Editing a nanobody against a Tegunavirus protein

A tyrosine at the end of a short helix, just before a proline-bearing loop, is the landmark of this site on Modifier of suppressor tRNAs, a Tegunavirus protein. All structures and outcomes here are model predictions, untested by experiment.

Target sequence, possibly a single domain: MFNREDIVSVVLTQDEFEDILYNPSLTIVQKENTLPGFHLTSLYVYDSPESKKVSYSVYREITVDGAHYYKVR

Starting nanobody: QVQLVETGGGLVQAGGSLRLSCVASGGTSSIKNMGWFRQAPGKERDFVAGIRTRGGPPYYQDSVKGRFTISRDNAKNTVYLQMNSLKPEDTAVYYCKALVLEDDGDGIFVNVWGRGTLVTVSS

Predicted structure:
Amino acid sequence: MFNREDIVSVVLTQDEFEDILYNPSLTIVQKENTLPGFHLTSLYVYDSPESKKVSYSVYREITVDGAHYYKVR
Amino acid sequence: QVQLVETGGGLVQAGGSLRLSCVASGGTSSIKNMGWFRQAPGKERDFVAGIRTRGGPPYYQDSVKGRFTISRDNAKNTVYLQMNSLKPEDTAVYYCKALVLEDDGDGIFVNVWGRGTLVTVSS
């Protein structure tokens, strides 16, 4: 039985986010979403270059309060 | 805008060596990593080796570990791929890639690719 509340997010530091983004061996698809006072960078990390299956995702959310980083499996 | 130019490809016999160079120009302070990918005929482009501009250990595809060495010359914004003990299965077009942060602070991360350099390893 599957429940969407089994999806877990983990807070990251900026350095942890950059460790993923700057890793040249990872296959990452980047998307940006920008609204007034809000900027979201989404990184979708894939199992391999040939795969269409996302292994996990990582986010940078910038608001008036600053930057927040998190990972979702 | 960041531009990448690869050199050093060519024809070599199995067991031989080649050294590839990738020179980055334009906006190079915005580069966050650089690396090498390769594409054999009929295959997708595969990661070979890469390095972060902030330092740390290089990354290698398992099939090239111990044979290939990536290094970076910060003063010249140049990345090298020393390829030793070459095999026919290393035959491919080798592409340099850089991850670039455009417009610091509002940061969009983009991949910049070079035009590629052909490496042919004959048996």

Numbering is sequential along each chain, not by an antibody scheme. The tyrosine is target Y22, contacted at the start by nanobody K32 and N33 in CDR1, R52 and R54 in CDR2, and L99 and F109 in CDR3. Every edit is made to the nanobody, and each round is compared with the current lead, initially the starting design.

Round 1 tries K32R, which is predicted to bind more weakly. The CDR1 lysine packs against target Y22, whereas the arginine variant has no reliable placement on the target. The charge is conserved, so the broader tip of arginine may be the difficulty.

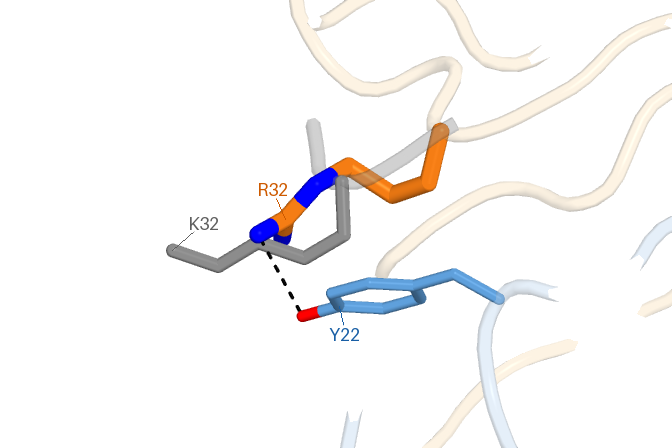
K32R beside target Y22, with the old side chain gray, the new one orange and target residues blue. These views use one predicted model apiece and draw its polar contacts as dashes; the text counts only contacts that most of the models share.

In round 2, L99E+G105M is disfavored by the calculation. In CDR3, L99 rests on target L21 and Y22, while G105 only grazes target I62. The model cannot dock the variant with confidence. Burying a carboxylate against nonpolar side chains is usually costly, though the methionine may contribute too.

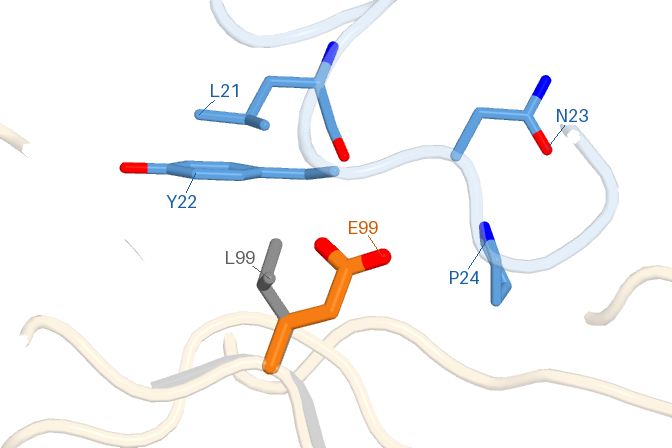
L99E laid onto the earlier pose, near target L21, Y22 and P24.

Round 3 makes R52F+P57K in CDR2, and the pair is expected to hurt. R52 lies against target D19 and Y22, forming a salt bridge with D19 and a hydrogen bond to its backbone; P57 has no lasting contact. No dependable pose emerges. Phenylalanine cannot supply those polar bonds, and losing proline may also loosen the loop.

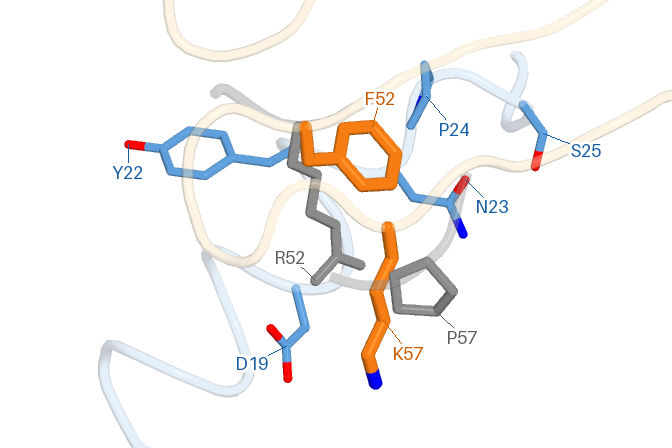
R52F+P57K laid onto the earlier pose, near target D19, Y22 and P24.

G105T, in round 4, leaves predicted binding about the same. The glycine's faint touch on target I62 disappears, as do R52's packing and backbone bond at target D19 and R54's salt bridge with target D15. Those contacts appear dispensable here, but the edit is not kept.

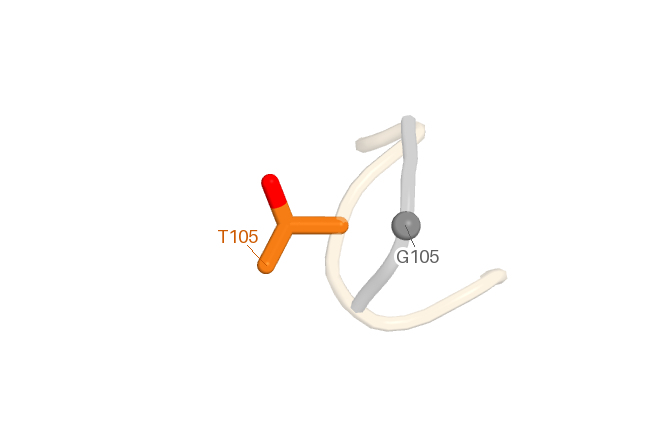
G105T, with no target residue close enough to draw.

With N33F+G107D, the round 5 variant is less likely to bind, by the model. N33 hydrogen-bonds to the backbone of target Y22 and packs on target P24, while the CDR3 backbone at G107 bonds to target R60. The variant's placement is uncertain. Phenylalanine lacks the bonding amide, and aspartate restricts the backbone more than glycine; either could matter.

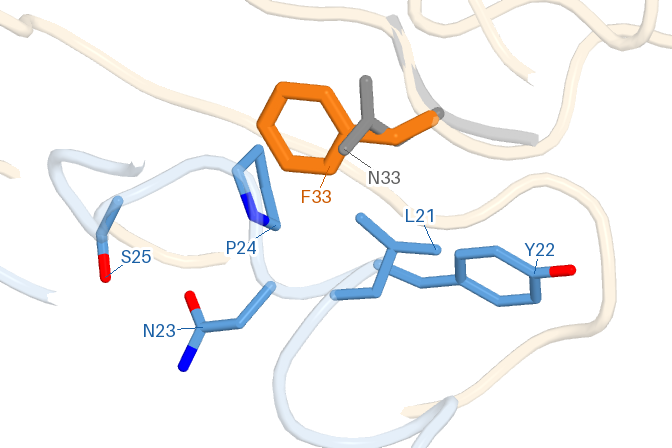
N33F laid onto the earlier pose, near target Y22, N23 and P24.

Round 6 tests N33I+F109S, which is predicted to impair binding. F109 covers target L21, Y22 and Q30 and makes a backbone hydrogen bond to Q30. Serine offers much less surface, isoleucine again removes the amide at 33, and no trustworthy complex results. The effects cannot be separated.

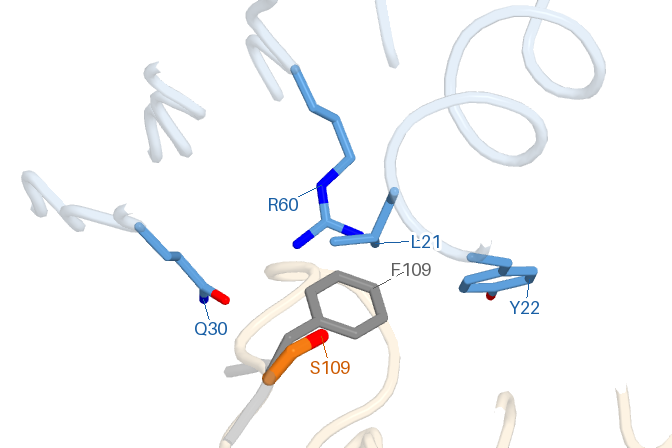
F109S laid onto the earlier pose, near target L21, Y22 and Q30.

Round 7 brings I108L+F109Y, and this variant is predicted to bind more tightly. L108 keeps the packing on target E32 and adds target Q30. Y109 retains the phenylalanine's contacts and gains a hydrogen bond to target Y22, as its hydroxyl allows. In the framework, F37 now meets target P49, E44 bonds to target S48, and the R45 backbone bonds to target E50, although R54 loses target D15. Both edits enter the current lead, and neither can be credited alone.

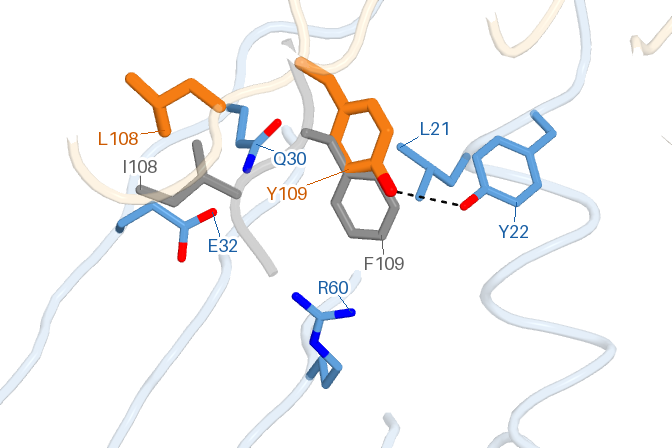
I108L+F109Y beside target L21, Y22, Q30 and E32.

Y109N, in round 8, is strongly favored by the calculation. Asparagine gives up the ring's packing and the bond to target Y22, but keeps the backbone bond to target Q30 and adds a side-chain hydrogen bond to it. Elsewhere, D106 bonds to target T34 and R54 loses its salt bridge with target E18. Since this edit stands alone, it suggests that a compact amide pairing with the glutamine is worth more than aromatic coverage. N109 is carried forward.

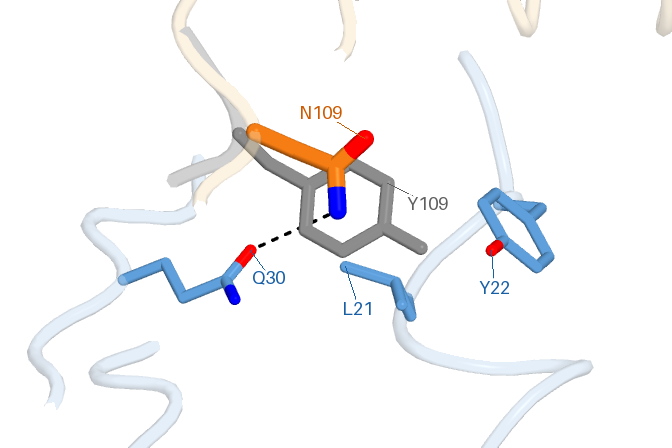
Y109N beside target L21, Y22 and Q30.

In round 9, G50L+N109K is predicted to bind far more weakly. G50, in CDR2, just brushes target P24, and N109 holds target Q30. The model finds no convincing arrangement for the variant. Leucine may crowd the proline, while a long, charged lysine is unlikely to reproduce the amide's bonding geometry.

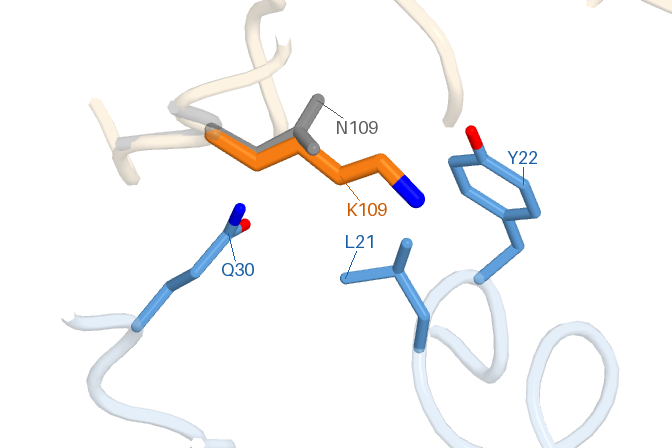
N109K laid onto the earlier pose, near target L21, Y22 and Q30.

Round 10 introduces Y59N+G107A, which is expected to hurt. The CDR2 tyrosine spans target N23 and P24; the shorter asparagine reaches only P24. G107's backbone bond, by now directed to target Q30, fades to a light touch with alanine, and D106 releases target T34. Lost coverage and a stiffer loop are both plausible causes.

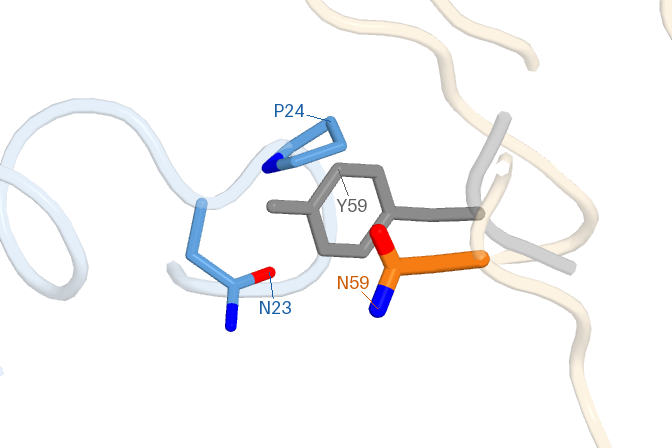
Y59N beside target N23 and P24.

L108I+N111Q, in round 11, is predicted to improve binding. The restored isoleucine packs on target Q30 and E32 as leucine does. Farther along CDR3, N111's hydrogen bond to the backbone of target I28 gives way to Q111's slight contact with target L26 and I28. K97 gains a bond to the backbone of target P24 and N109 settles against target L21, while D106 loses target T34. The benefit may therefore be indirect, and both edits join the current lead.

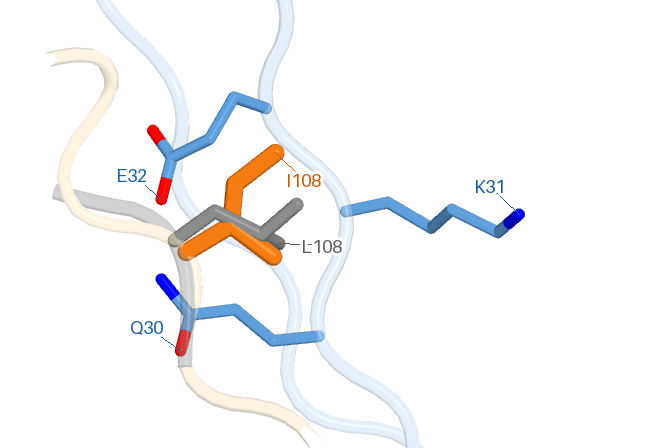
L108I beside target Q30, K31 and E32.

Round 12 combines M34T+N109Y, and the result is less likely to bind, by the model. Position 34, in CDR1, only skims target P24 with either residue. Y109 spreads over target F17, L21, Y22 and R60 and bonds to Y22, but loses the side-chain bond to target Q30. The nanobody shifts, bringing R52 and R54 into new contacts with target D19 while F37 and E44 leave target P49 and S48. Broader local contact need not mean a better fit overall.

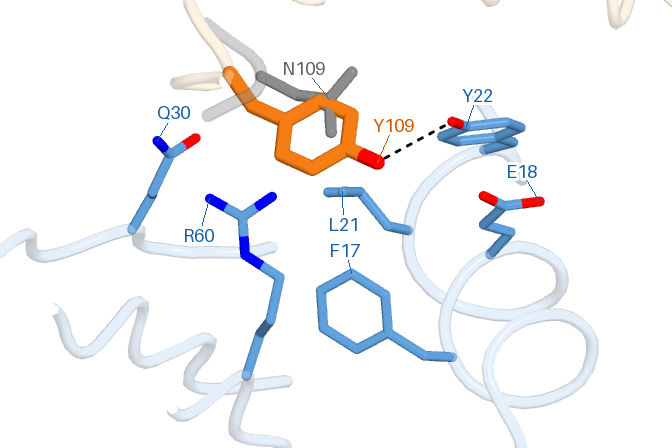
N109Y near target F17, L21, Y22 and Q30, with the old binder laid onto the new pose.

In round 13, D106S+N109Y is heavily disfavored by the calculation. Position 106, in CDR3, trades a marginal contact with target E32 for one with target H39. Y109 again packs on target L21 and Y22 and bonds to Y22, at the expense of the side-chain bond to target Q30. The pose moves, Y59 reaching target S25 and G107 target R60, and the same framework contacts are lost.

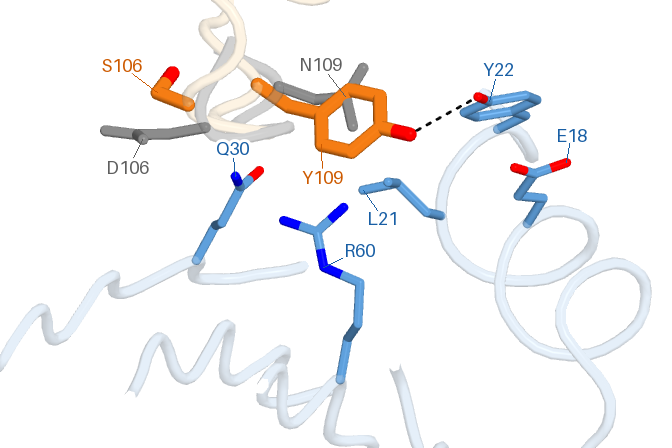
D106S+N109Y near target L21, Y22 and Q30, with the old binder laid onto the new pose.

Round 14 makes Y59W+L99I, which is predicted to impair binding severely. Y59 lies on target N23 and P24, and L99 on target L21 and Y22; the variant cannot be placed reliably. Both edits preserve chemical class, so shape may be the issue: tryptophan is larger, and isoleucine branches nearer the backbone.

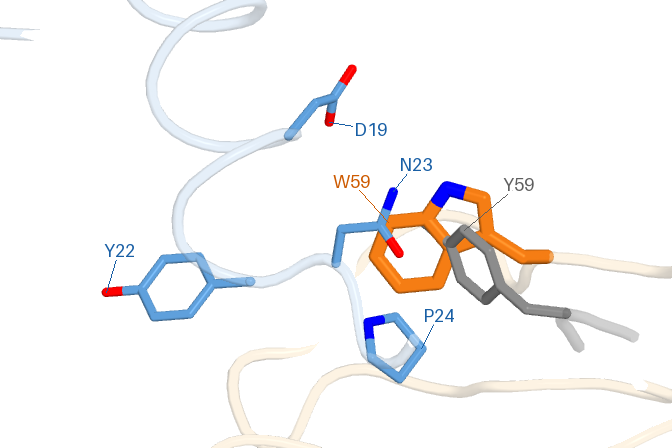
Y59W near target Y22, N23 and P24.

K32R+N109Y, in round 15, is expected to hurt greatly. R32 packs on target Y22 just as lysine does, so its contacts explain little. Y109 covers target L21, Y22 and Q30 and bonds to Y22, but once more lacks the side-chain bond to Q30. This fits round 8, although arginine, disfavored alone in round 1, may add to the loss.

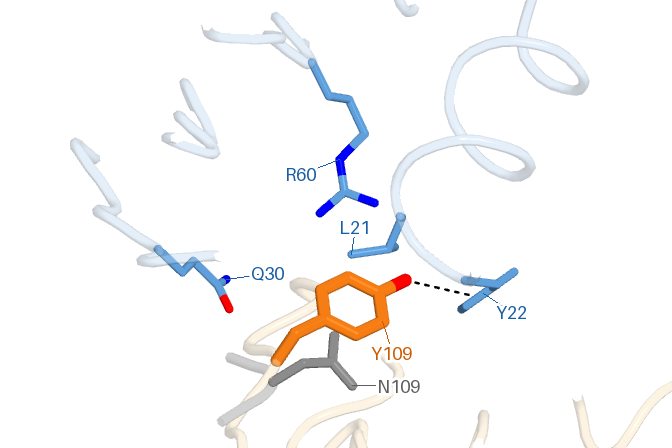
N109Y beside target L21, Y22, Q30 and R60.

Round 16 tests D106S alone, and predicted binding is essentially unchanged. Serine, like aspartate, hardly reaches target E32, so removing the charge seems to matter little. This points to the tyrosine as the likelier cause of the loss in round 13. The current lead stays.

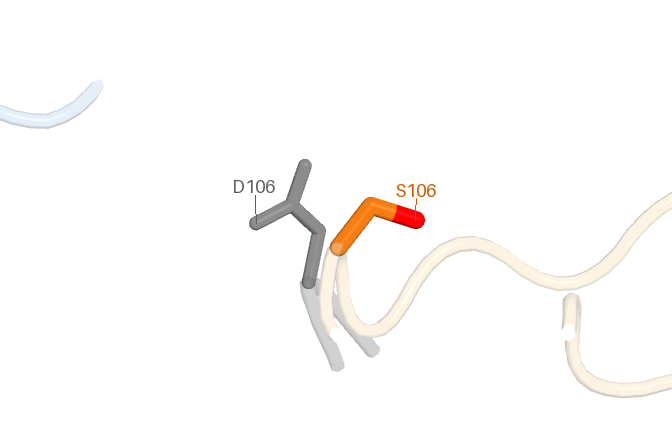
D106S, with no target residue within drawing range.

With G50S+D106W, the round 17 variant is much less likely to bind, by the model. The original residues make only glancing contacts, with target P24 and E32 respectively, yet no credible pose remains. Position 50 may lack room even for serine, or tryptophan may disturb CDR3.

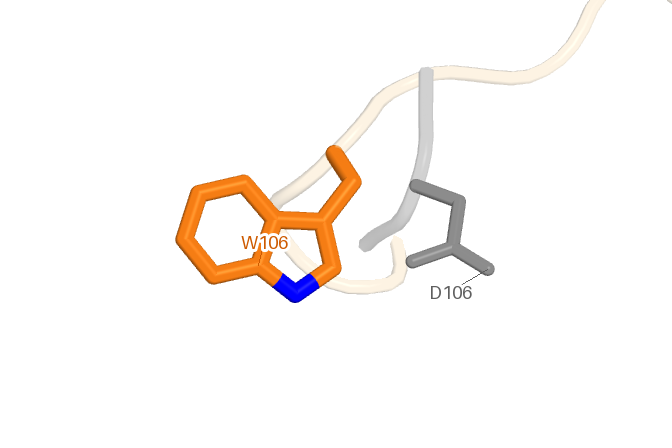
D106W laid onto the earlier pose, with no target residue near enough to show.

In round 18, G50K+I51V is predicted to bind far more weakly. Both original CDR2 residues sit at the fringe of target P24, and the variant's docking is unresolved. Every replacement of G50 accompanies a large loss, which suggests that the proline needs the space glycine leaves, though none is tested alone.

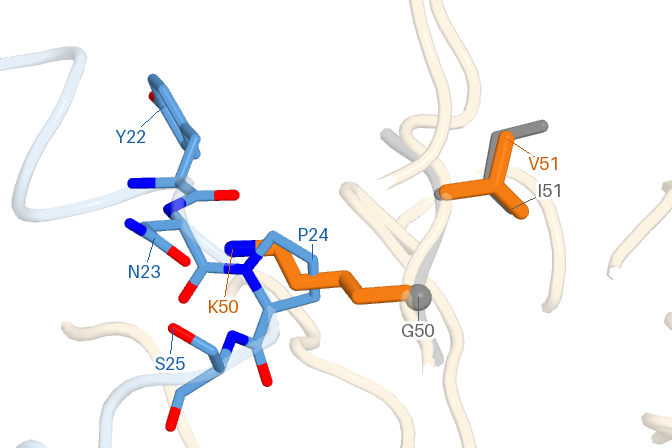
G50K+I51V laid onto the earlier pose, near target Y22, N23, P24 and S25.

Round 19 tries R54Y+Y59W, which is disfavored by the calculation. R54 is by now only loosely near target E18, and tyrosine makes no persistent contact. W59 packs on target N23 and P24 as Y59 does. Losing a positive charge near the acidic helix may matter, but the contacts do not clearly explain the result.

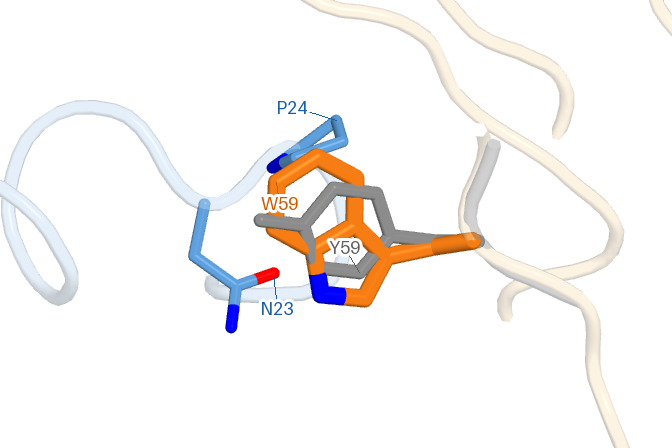
Y59W beside target N23 and P24.

The best design overall comes from round 11. It has a confidently modelled interface and is predicted to bind far more tightly than the start, from which it differs only by F109N+N111Q.

Final nanobody: QVQLVETGGGLVQAGGSLRLSCVASGGTSSIKNMGWFRQAPGKERDFVAGIRTRGGPPYYQDSVKGRFTISRDNAKNTVYLQMNSLKPEDTAVYYCKALVLEDDGDGINVQVWGRGTLVTVSS

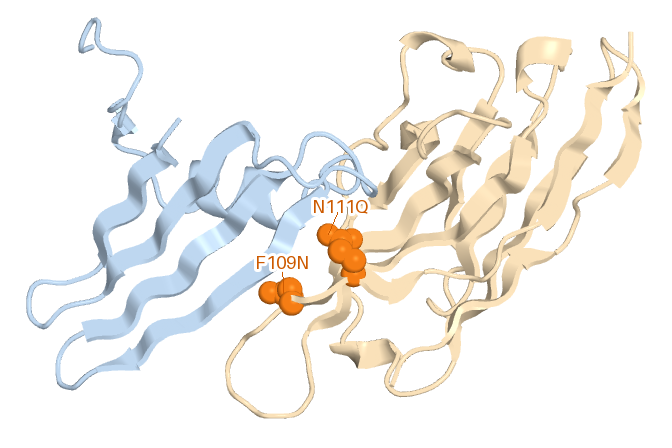
The final complex, with the target pale blue, the nanobody pale orange and side chains that differ from the start as orange spheres.

The predictions favor a binder that surrounds target L21, Y22 and P24 while hydrogen-bonding to target Q30. The clearest preference is for a small amide at nanobody position 109, supported by the backbone of a flexible G107 and an aliphatic residue at 108. At the helix, the favored design uses leucine at 99 and lysine at 32 for packing, and arginine at 52 to pair with target D19. Nanobody N33 and K97 supply hydrogen bonds to the target backbone, while F47 and Y59 lay aromatic rings on the proline loop. Framework F37, E44, R45 and W113 extend the interface to target S48, P49 and E50.

The calculations argue against tyrosine at nanobody position 109 and arginine at 32. Less certainly, because the edits come in pairs, they discourage any side chain at 50, nonpolar replacements at 33 or 52, and changes of size, shape or charge at 59 or 99. Threonine at 105 and serine at 106 are tolerated, with no predicted gain.